Interviewer: The target is a bacterial glutaredoxin: MPQVKVYTTAYCPYCVRAKSLLTNKGVPFDEINLEGKHQELLDLKEKTGMRTVPQIFVGDHFVGGFQELSAINQSGELDRLLNQD

The starting binder is a nanobody, numbered sequentially like the target: QVQLVESGGGSVQAGGSLRLSCAASGKTFSIKWYGWFRQAPGKEREGVAALFVLDGSTYYADSVKGRFTVSLDNAKNTVYLQMNSLKPEDTALYYCAASDEEEGGSFIEEFYDYWGQGTQVTVSA

Here is the predicted structure of the unmutated complex.
């Protein structure tokens, strides 16, 4: 199962929702909290084109934020990504 | 386009209270977050309080928890910051900010697209 990463900050309601979705699904993940790390947030934005948090990766695949995570969970695509090695 | 105008700043002695107002105009229906920030002389601007419009959730910096309350009057498109038990350390220029981005908010300045001009709060010992 590929490594799942969730980039977050403090005081982020959709970060909580993203982590809850993964926890309720039984998916282990690494949380990368960027609170107070302004340059790291800018670097992440440049890498993904997305300025907000959460930002979720499954292995090398950029999923997006909570809306994208929720959508691929409902469609079954998240299960497909999690079963890749 | 959204315009934000702060008011209610002033001078008060330590232990006193002030209520700041931020009147929003323009395309206010698109706003998902309101935030209050402040900048003291010689310091970086910092987040103070934030409000998520969809469910009314509020968030506070540790330095103001229990003393400050953010609220929204949707009918007037006005967000308030009630500041109680003021301390000299609260002296700053206070800014109202707003964002159309649902997935973000809180205290990240880059997340907020609309900013007021600021209102000065001065707390004397």
């Amino acid at each position: 199962m590929p490594q799942v990463k969730v980039y977050t900050t403090a005081y982020c309601p959709y970060c909580v929702r993203a982590k809850s979705l993964l926890t309720n699904k039984g998916v282990p993940f690494d949380e990368i909290n960027l609170e107070g790390k302004h340059q790291e947030l800018l670097d992440l934005k440049e890498k993904t084109g997305m300025r907000t948090v959460p930002q979720i990766f499954v292995g090398d695949h950029f999923v997006g934020g909570f809306q994208e995570l929720s959508a691929i969970n409902q469609s079954g695509e998240l299960d497909r990504l999690l079963n890749q090695d | 386009q959204v315009q934000l105008v702060e008011s209610g700043g002033g001078s008060v002695q330590a232990g006193g209270s002030l209520r700041l107002s931020c009147a929003a105009s323009g395309k206010t229906f698109s706003i998902k977050w309101y935030g209050w920030f402040r900048q003291a002389p010689g310091k970086e601007r910092e987040g103070v309080a934030a409000l998520f419009v969809l469910d009314g959730s509020t968030y506070y910096a540790d330095s103001v928890k229990g003393r400050f309350t953010v609220s929204l009057d949707n009918a007037k498109n006005t967000v308030y910051l009630q500041m109680n038990s003021l301390k000299p350390e609260d002296t700053a220029l206070y800014y109202c900010a707003a964002s159309d981005e649902e997935e973000g908010g809180s205290f990240i300045e880059e997340f907020y697209d609309y900013w007021g001009q600021g209102t000065q709060v001065t707390v004397s010992a």

Where do they meet?

Designer: Around target Y11, P13 and Y14, the loop from R51 to V53, and nearby helices. The binder's CDR3 makes most of the contacts, helped by CDR1 and CDR2. All structures and binding effects here are computed, not measured in a laboratory. Each step is compared with the parent, the best design so far.

Interviewer: Should I worry about S106A in CDR3?

Designer: No, it should enhance predicted binding. Alanine keeps serine's packing against target Y11 and adds a backbone hydrogen bond to it, while binder G104 gains one with target V53. Dropping the hydroxyl may let the loop settle against the aromatic ring. This becomes the parent.

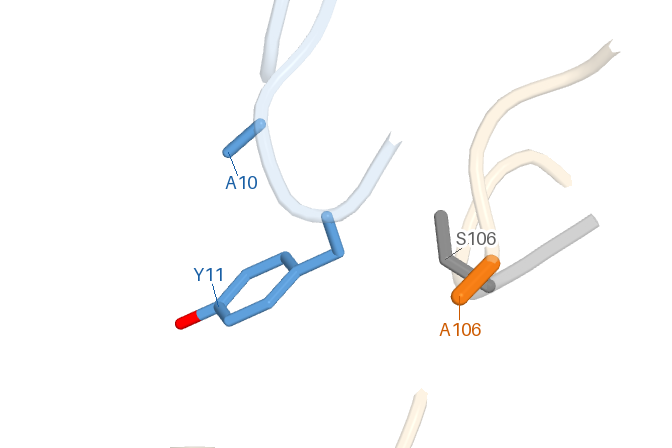
S106A beside target A10 and Y11, with the old side chain gray, the new one orange and target residues blue. Dashes in these pictures mark polar contacts in a single prediction; some don't hold up in repeat predictions, and the text doesn't count them.

Interviewer: Do E103D and E110D, both in CDR3, weaken or strengthen the grip?

Designer: They weaken it greatly in the prediction. E103 lies against target Y14 and F66 and hydrogen-bonds to the backbone of F66 and Q67; the shorter aspartate just rests on T52. D110 trades target H38 for a salt bridge with K45. Lost reach at 103 is a plausible cause, though the substitutions aren't separated.

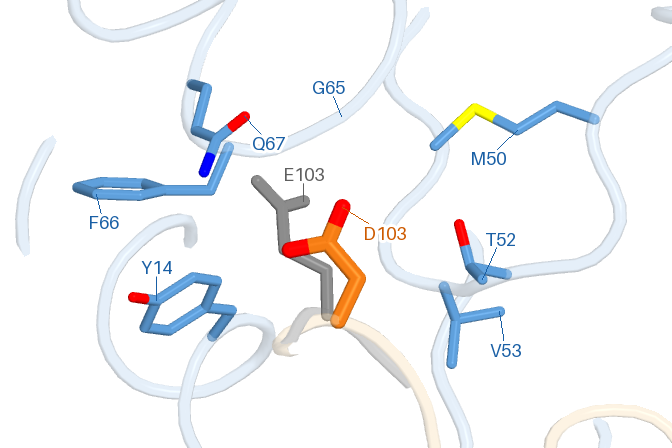
E103D with target Y14, T52, F66 and Q67.

Interviewer: How does F111Y alter the interaction?

Designer: The modelled interaction is diminished. This CDR3 phenylalanine sits on target T52, with a backbone hydrogen bond to R51. Tyrosine packs along R51 to V53 and bonds to that loop's backbone, so the contacts look richer and don't explain the decline.

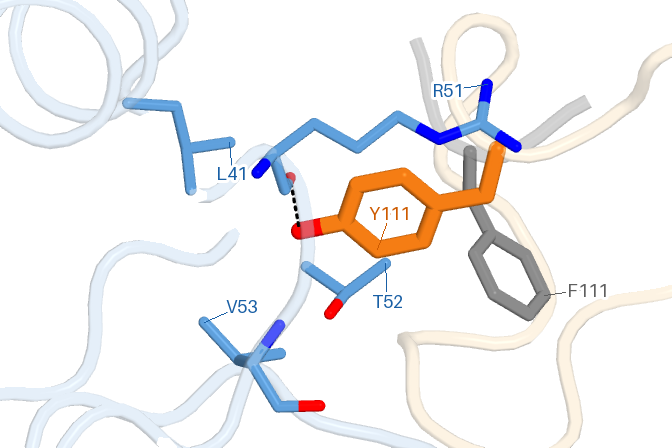
F111Y with target R51, T52 and V53.

Interviewer: With E101T, does binding drop?

Designer: Yes, predicted binding drops. This CDR3 glutamate forms a salt bridge with target R51 and leans on T52. Short, neutral threonine retains only a hydrogen bond to R51, suggesting that charge and length are useful here.

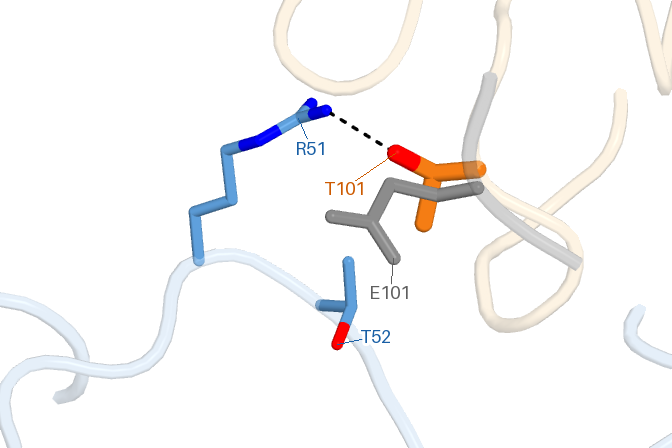
E101T with target R51 and T52.

Interviewer: Does F111E damage the interface?

Designer: No, predicted binding holds about level, and the parent stays. Glutamate preserves the backbone bond to target R51 and the packing on T52, while binder E101 gains packing on R51. Apparently position 111 can do without a ring.

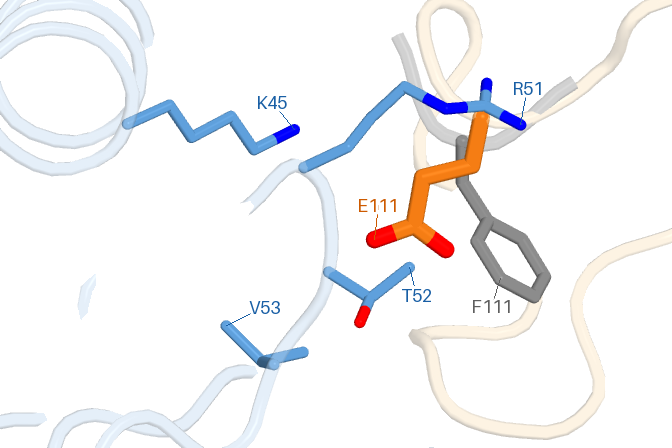
F111E with target R51, T52 and V53.

Interviewer: Is there reason to worry about F52L in CDR2 with F107P in CDR3?

Designer: Yes, binding is predicted to worsen sharply. Binder F52 rests on target Y14, whereas leucine only grazes P13. Proline still meets target Y11, but binder A106 loses its packing there and I108 leaves target L41. Either removing rings or constraining the loop could be responsible.

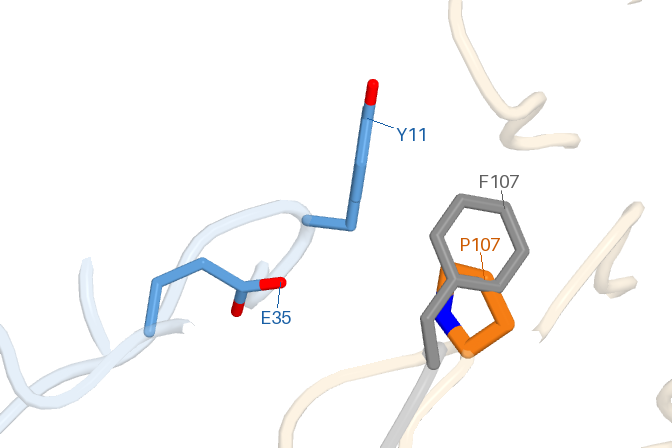
F107P with target Y11 and E35.

Interviewer: What do G105R and E110L do to the grip?

Designer: They are predicted to loosen it severely. In CDR3, G105 lightly brushes target T9 through C12 and V53. Arginine fills that space and forms a salt bridge with E35, while L110 exchanges target H38 for packing on L42, K45 and R51. But binder G104 loses its bond to target V53, and I108 comes off T9 and L41. The arginine may displace the loop, though it isn't tried alone.

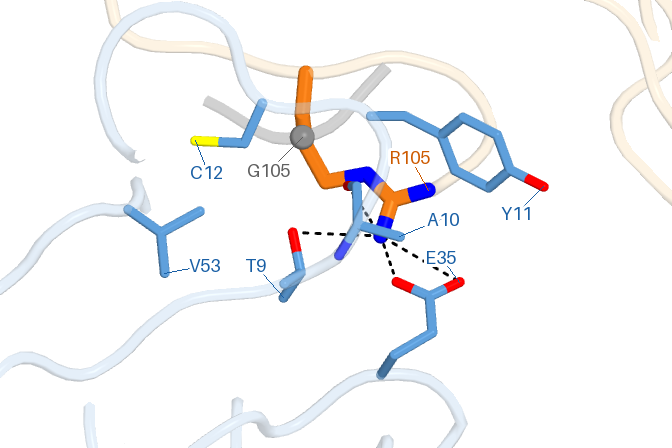
G105R with target T9, Y11, C12, E35 and V53.

Interviewer: And the effect of S99H with E101A?

Designer: The computed interaction is greatly diminished. S99, early in CDR3, only skims target R51, and histidine finds no lasting contact. Alanine gives up the R51 salt bridge, and binder E103 loses its packing on target F66. That fits the earlier E101T result, though histidine may contribute.

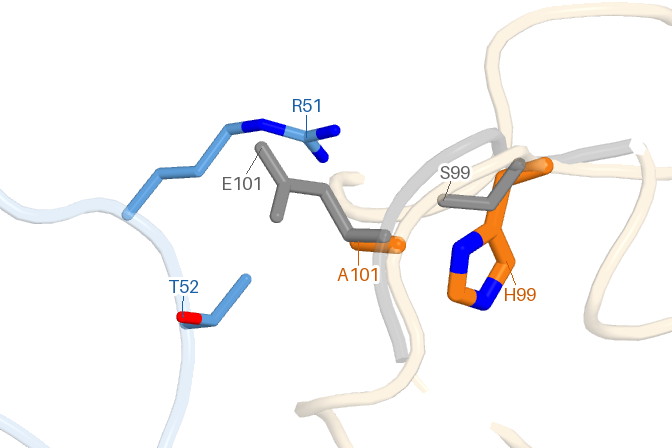
S99H and E101A with target R51 and T52.

Interviewer: Does binding fall with F107Y?

Designer: Yes, in the model it falls. Both rings lie against target Y11, but the added hydroxyl gains no hydrogen bond, and binder A106 loses its packing on Y11. The neighbouring positions seem to depend on a shared fit.

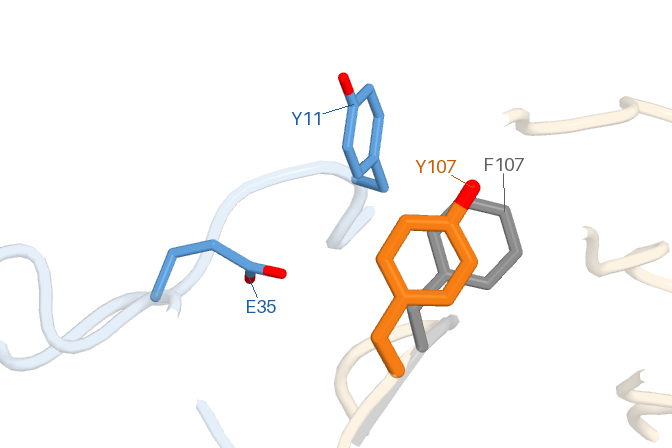
F107Y with target Y11 and E35.

Interviewer: Do E102L and G104A in CDR3 harm the interface?

Designer: No, they likely benefit predicted binding, and both are carried forward. Leucine gives up glutamate's hydrogen bond to target Y14 but still packs there, and a nonpolar chain may suit that ring. A104 makes only light contacts, losing glycine's backbone bond to target V53, and binder F111 loses its bond to R51. The contacts don't readily explain the gain, and neither substitution can take sole credit.

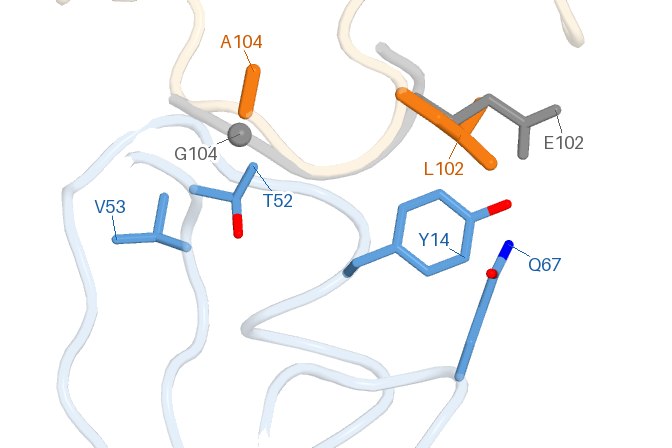
E102L and G104A with target Y14, T52, V53 and Q67.

Interviewer: Should Y59W with S99W concern me?

Designer: Yes, binding is expected to be far worse. In CDR2, W59 covers target Y11 and P13 as tyrosine does. Position 99, previously without stable contact, now presses on target R51 and T52, while binder E101 and E110 lose their salt bridge and backbone bond, respectively, to R51. Tryptophan may crowd out those partners.

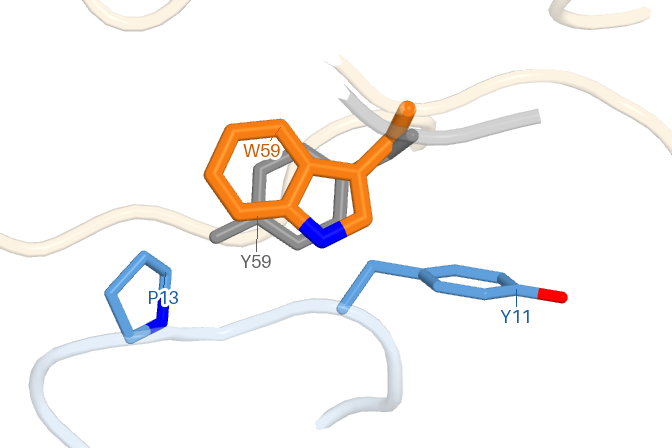
Y59W with target Y11 and P13.

Interviewer: Is the grip weaker or stronger with L102P and A106S?

Designer: Much weaker, by prediction. Proline scarcely reaches target Y14, where leucine packs, and binder E101 loses its salt bridge with target R51. Serine keeps alanine's contacts and adds a hydrogen bond to the Y11 backbone. The first step favors alanine anyway, and proline may also distort the loop.

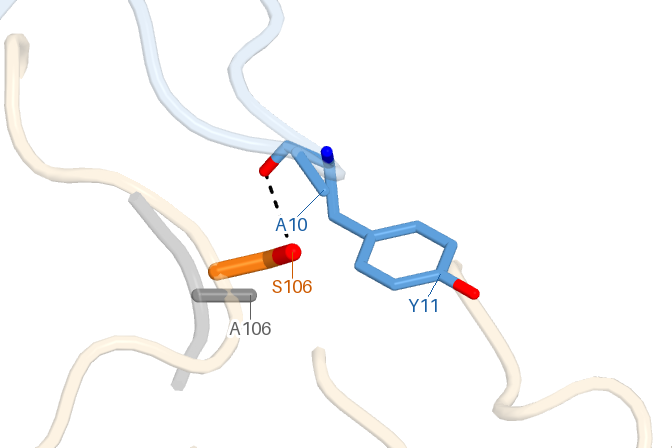
A106S with target A10 and Y11.

Interviewer: How do A106G and I108L change the interaction?

Designer: They diminish it substantially in the model. Glycine keeps the backbone bond to target Y11 but has no methyl to pack there. Leucine, further along CDR3, meets target T9 and L41 as isoleucine does, while binder F52 slips off target Y14. Extra flexibility or altered branching could matter.

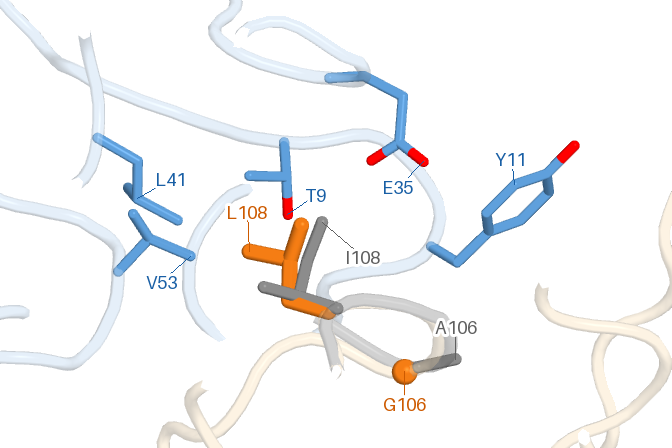
A106G and I108L with target T9, Y11, L41 and V53.

Interviewer: On the present parent, do E103D and E110D lower binding?

Designer: Yes, predicted binding drops steeply again. D103 still touches target Y14 and makes a backbone bond to T52, but loses glutamate's bonds to the V53, F66 and Q67 backbones. D110 gives up target H38, and binder F52 leaves Y14. On both parents, aspartate seems too short to reach F66 and Q67.

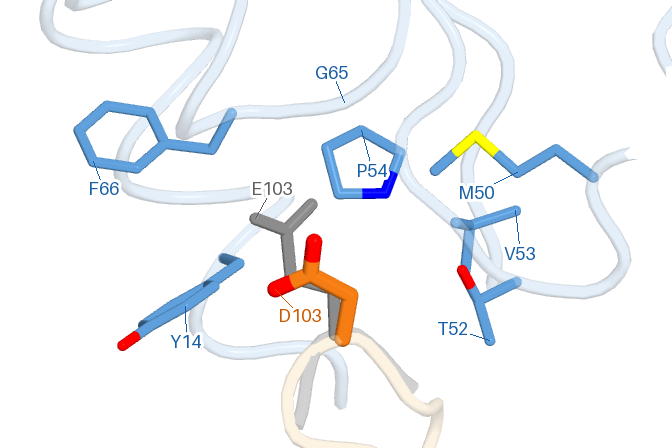
E103D with target Y14, T52, V53 and F66.

Interviewer: Does Y59I hurt the interface?

Designer: Yes, modelled binding suffers. Isoleucine touches target Y11 and P13 just as tyrosine does, so the contacts offer no explanation. A flat ring may simply fit them better.

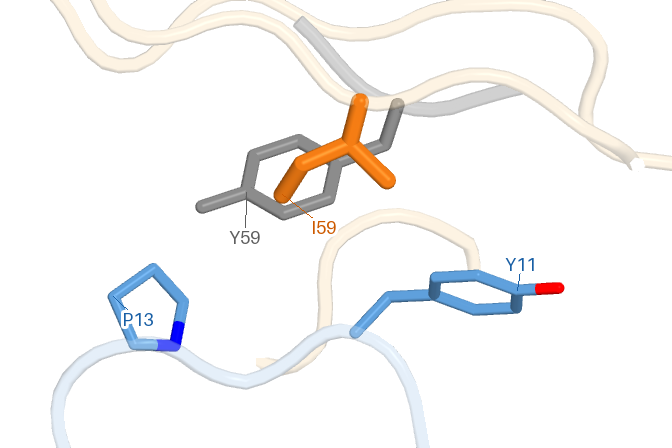
Y59I with target Y11 and P13.

Interviewer: Should I be uneasy about A106F with F107L?

Designer: Yes, the prediction is far worse. The parent's residues both lie against target Y11, but the variant cannot be placed reliably, so its contacts are unknown. Phenylalanine may be too bulky at 106, although 107 also loses its ring.

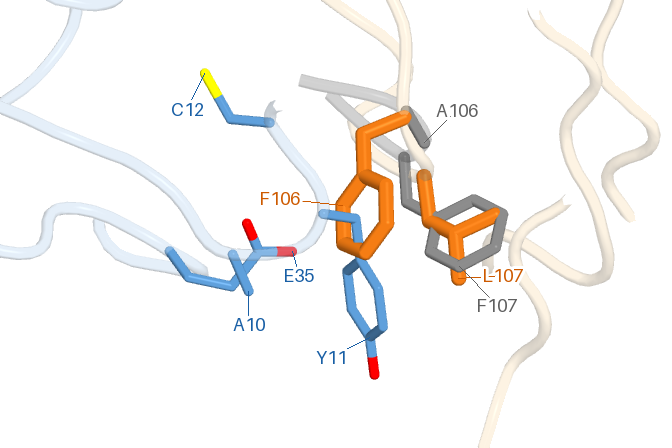
A106F and F107L, laid onto the parent's pose, with target A10, Y11, C12 and E35.

Interviewer: Do S99G and E110L loosen or tighten the grip?

Designer: They tighten it in the prediction, and both are kept. Neither serine nor glycine at 99 has a lasting target contact. L110 gives up the hydrogen bond to target H38, keeps the backbone bond to R51, and packs against L41, L42 and R51. Leucine plausibly suits those nonpolar helix residues, though glycine may help by adjusting the loop. This also points to G105R as the likelier cause of the earlier loss involving E110L.

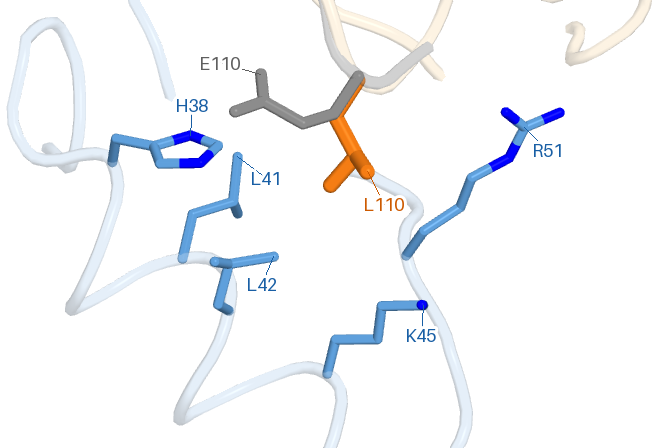
E110L with target H38, L41, L42, K45 and R51.

Interviewer: Which design is best overall?

Designer: That one, carrying S99G, E102L, G104A, S106A and E110L. Its predicted binding is far better than the starting design's, and its interface is modelled confidently. Its sequence is: QVQLVESGGGSVQAGGSLRLSCAASGKTFSIKWYGWFRQAPGKEREGVAALFVLDGSTYYADSVKGRFTVSLDNAKNTVYLQMNSLKPEDTALYYCAAGDELEAGAFIELFYDYWGQGTQVTVSA

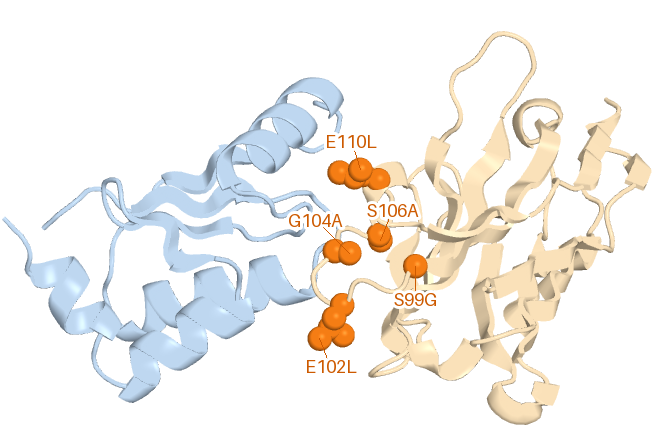
The final complex, with the target pale blue, the binder pale orange and side chains that differ from the start as orange spheres.

Interviewer: So what does this target want from a binder?

Designer: The predictions favor nonpolar cover over target Y11, P13 and Y14, supplied by binder W33, F52, Y59, L102, A106 and F107. Alanine at 106, tyrosine at 59 and phenylalanine at 107 have support from single substitutions. Binder I108 and L110 extend the packing to target T9, L41 and L42.

They also favor acids around target R51, namely binder E101 and D113, and a full-length glutamate at 103 to reach the backbone of target F66 and Q67, despite the like charge of nearby E68. Position 111 accepts phenylalanine or glutamate but fares worse with tyrosine.

The things to avoid, judged mostly from paired substitutions, are bulk at binder positions 99, 105 and 106, proline at 102 or 107, and shortening 101 or 103. New contacts are no guarantee of a better prediction, especially when they come at the expense of those the loop already makes.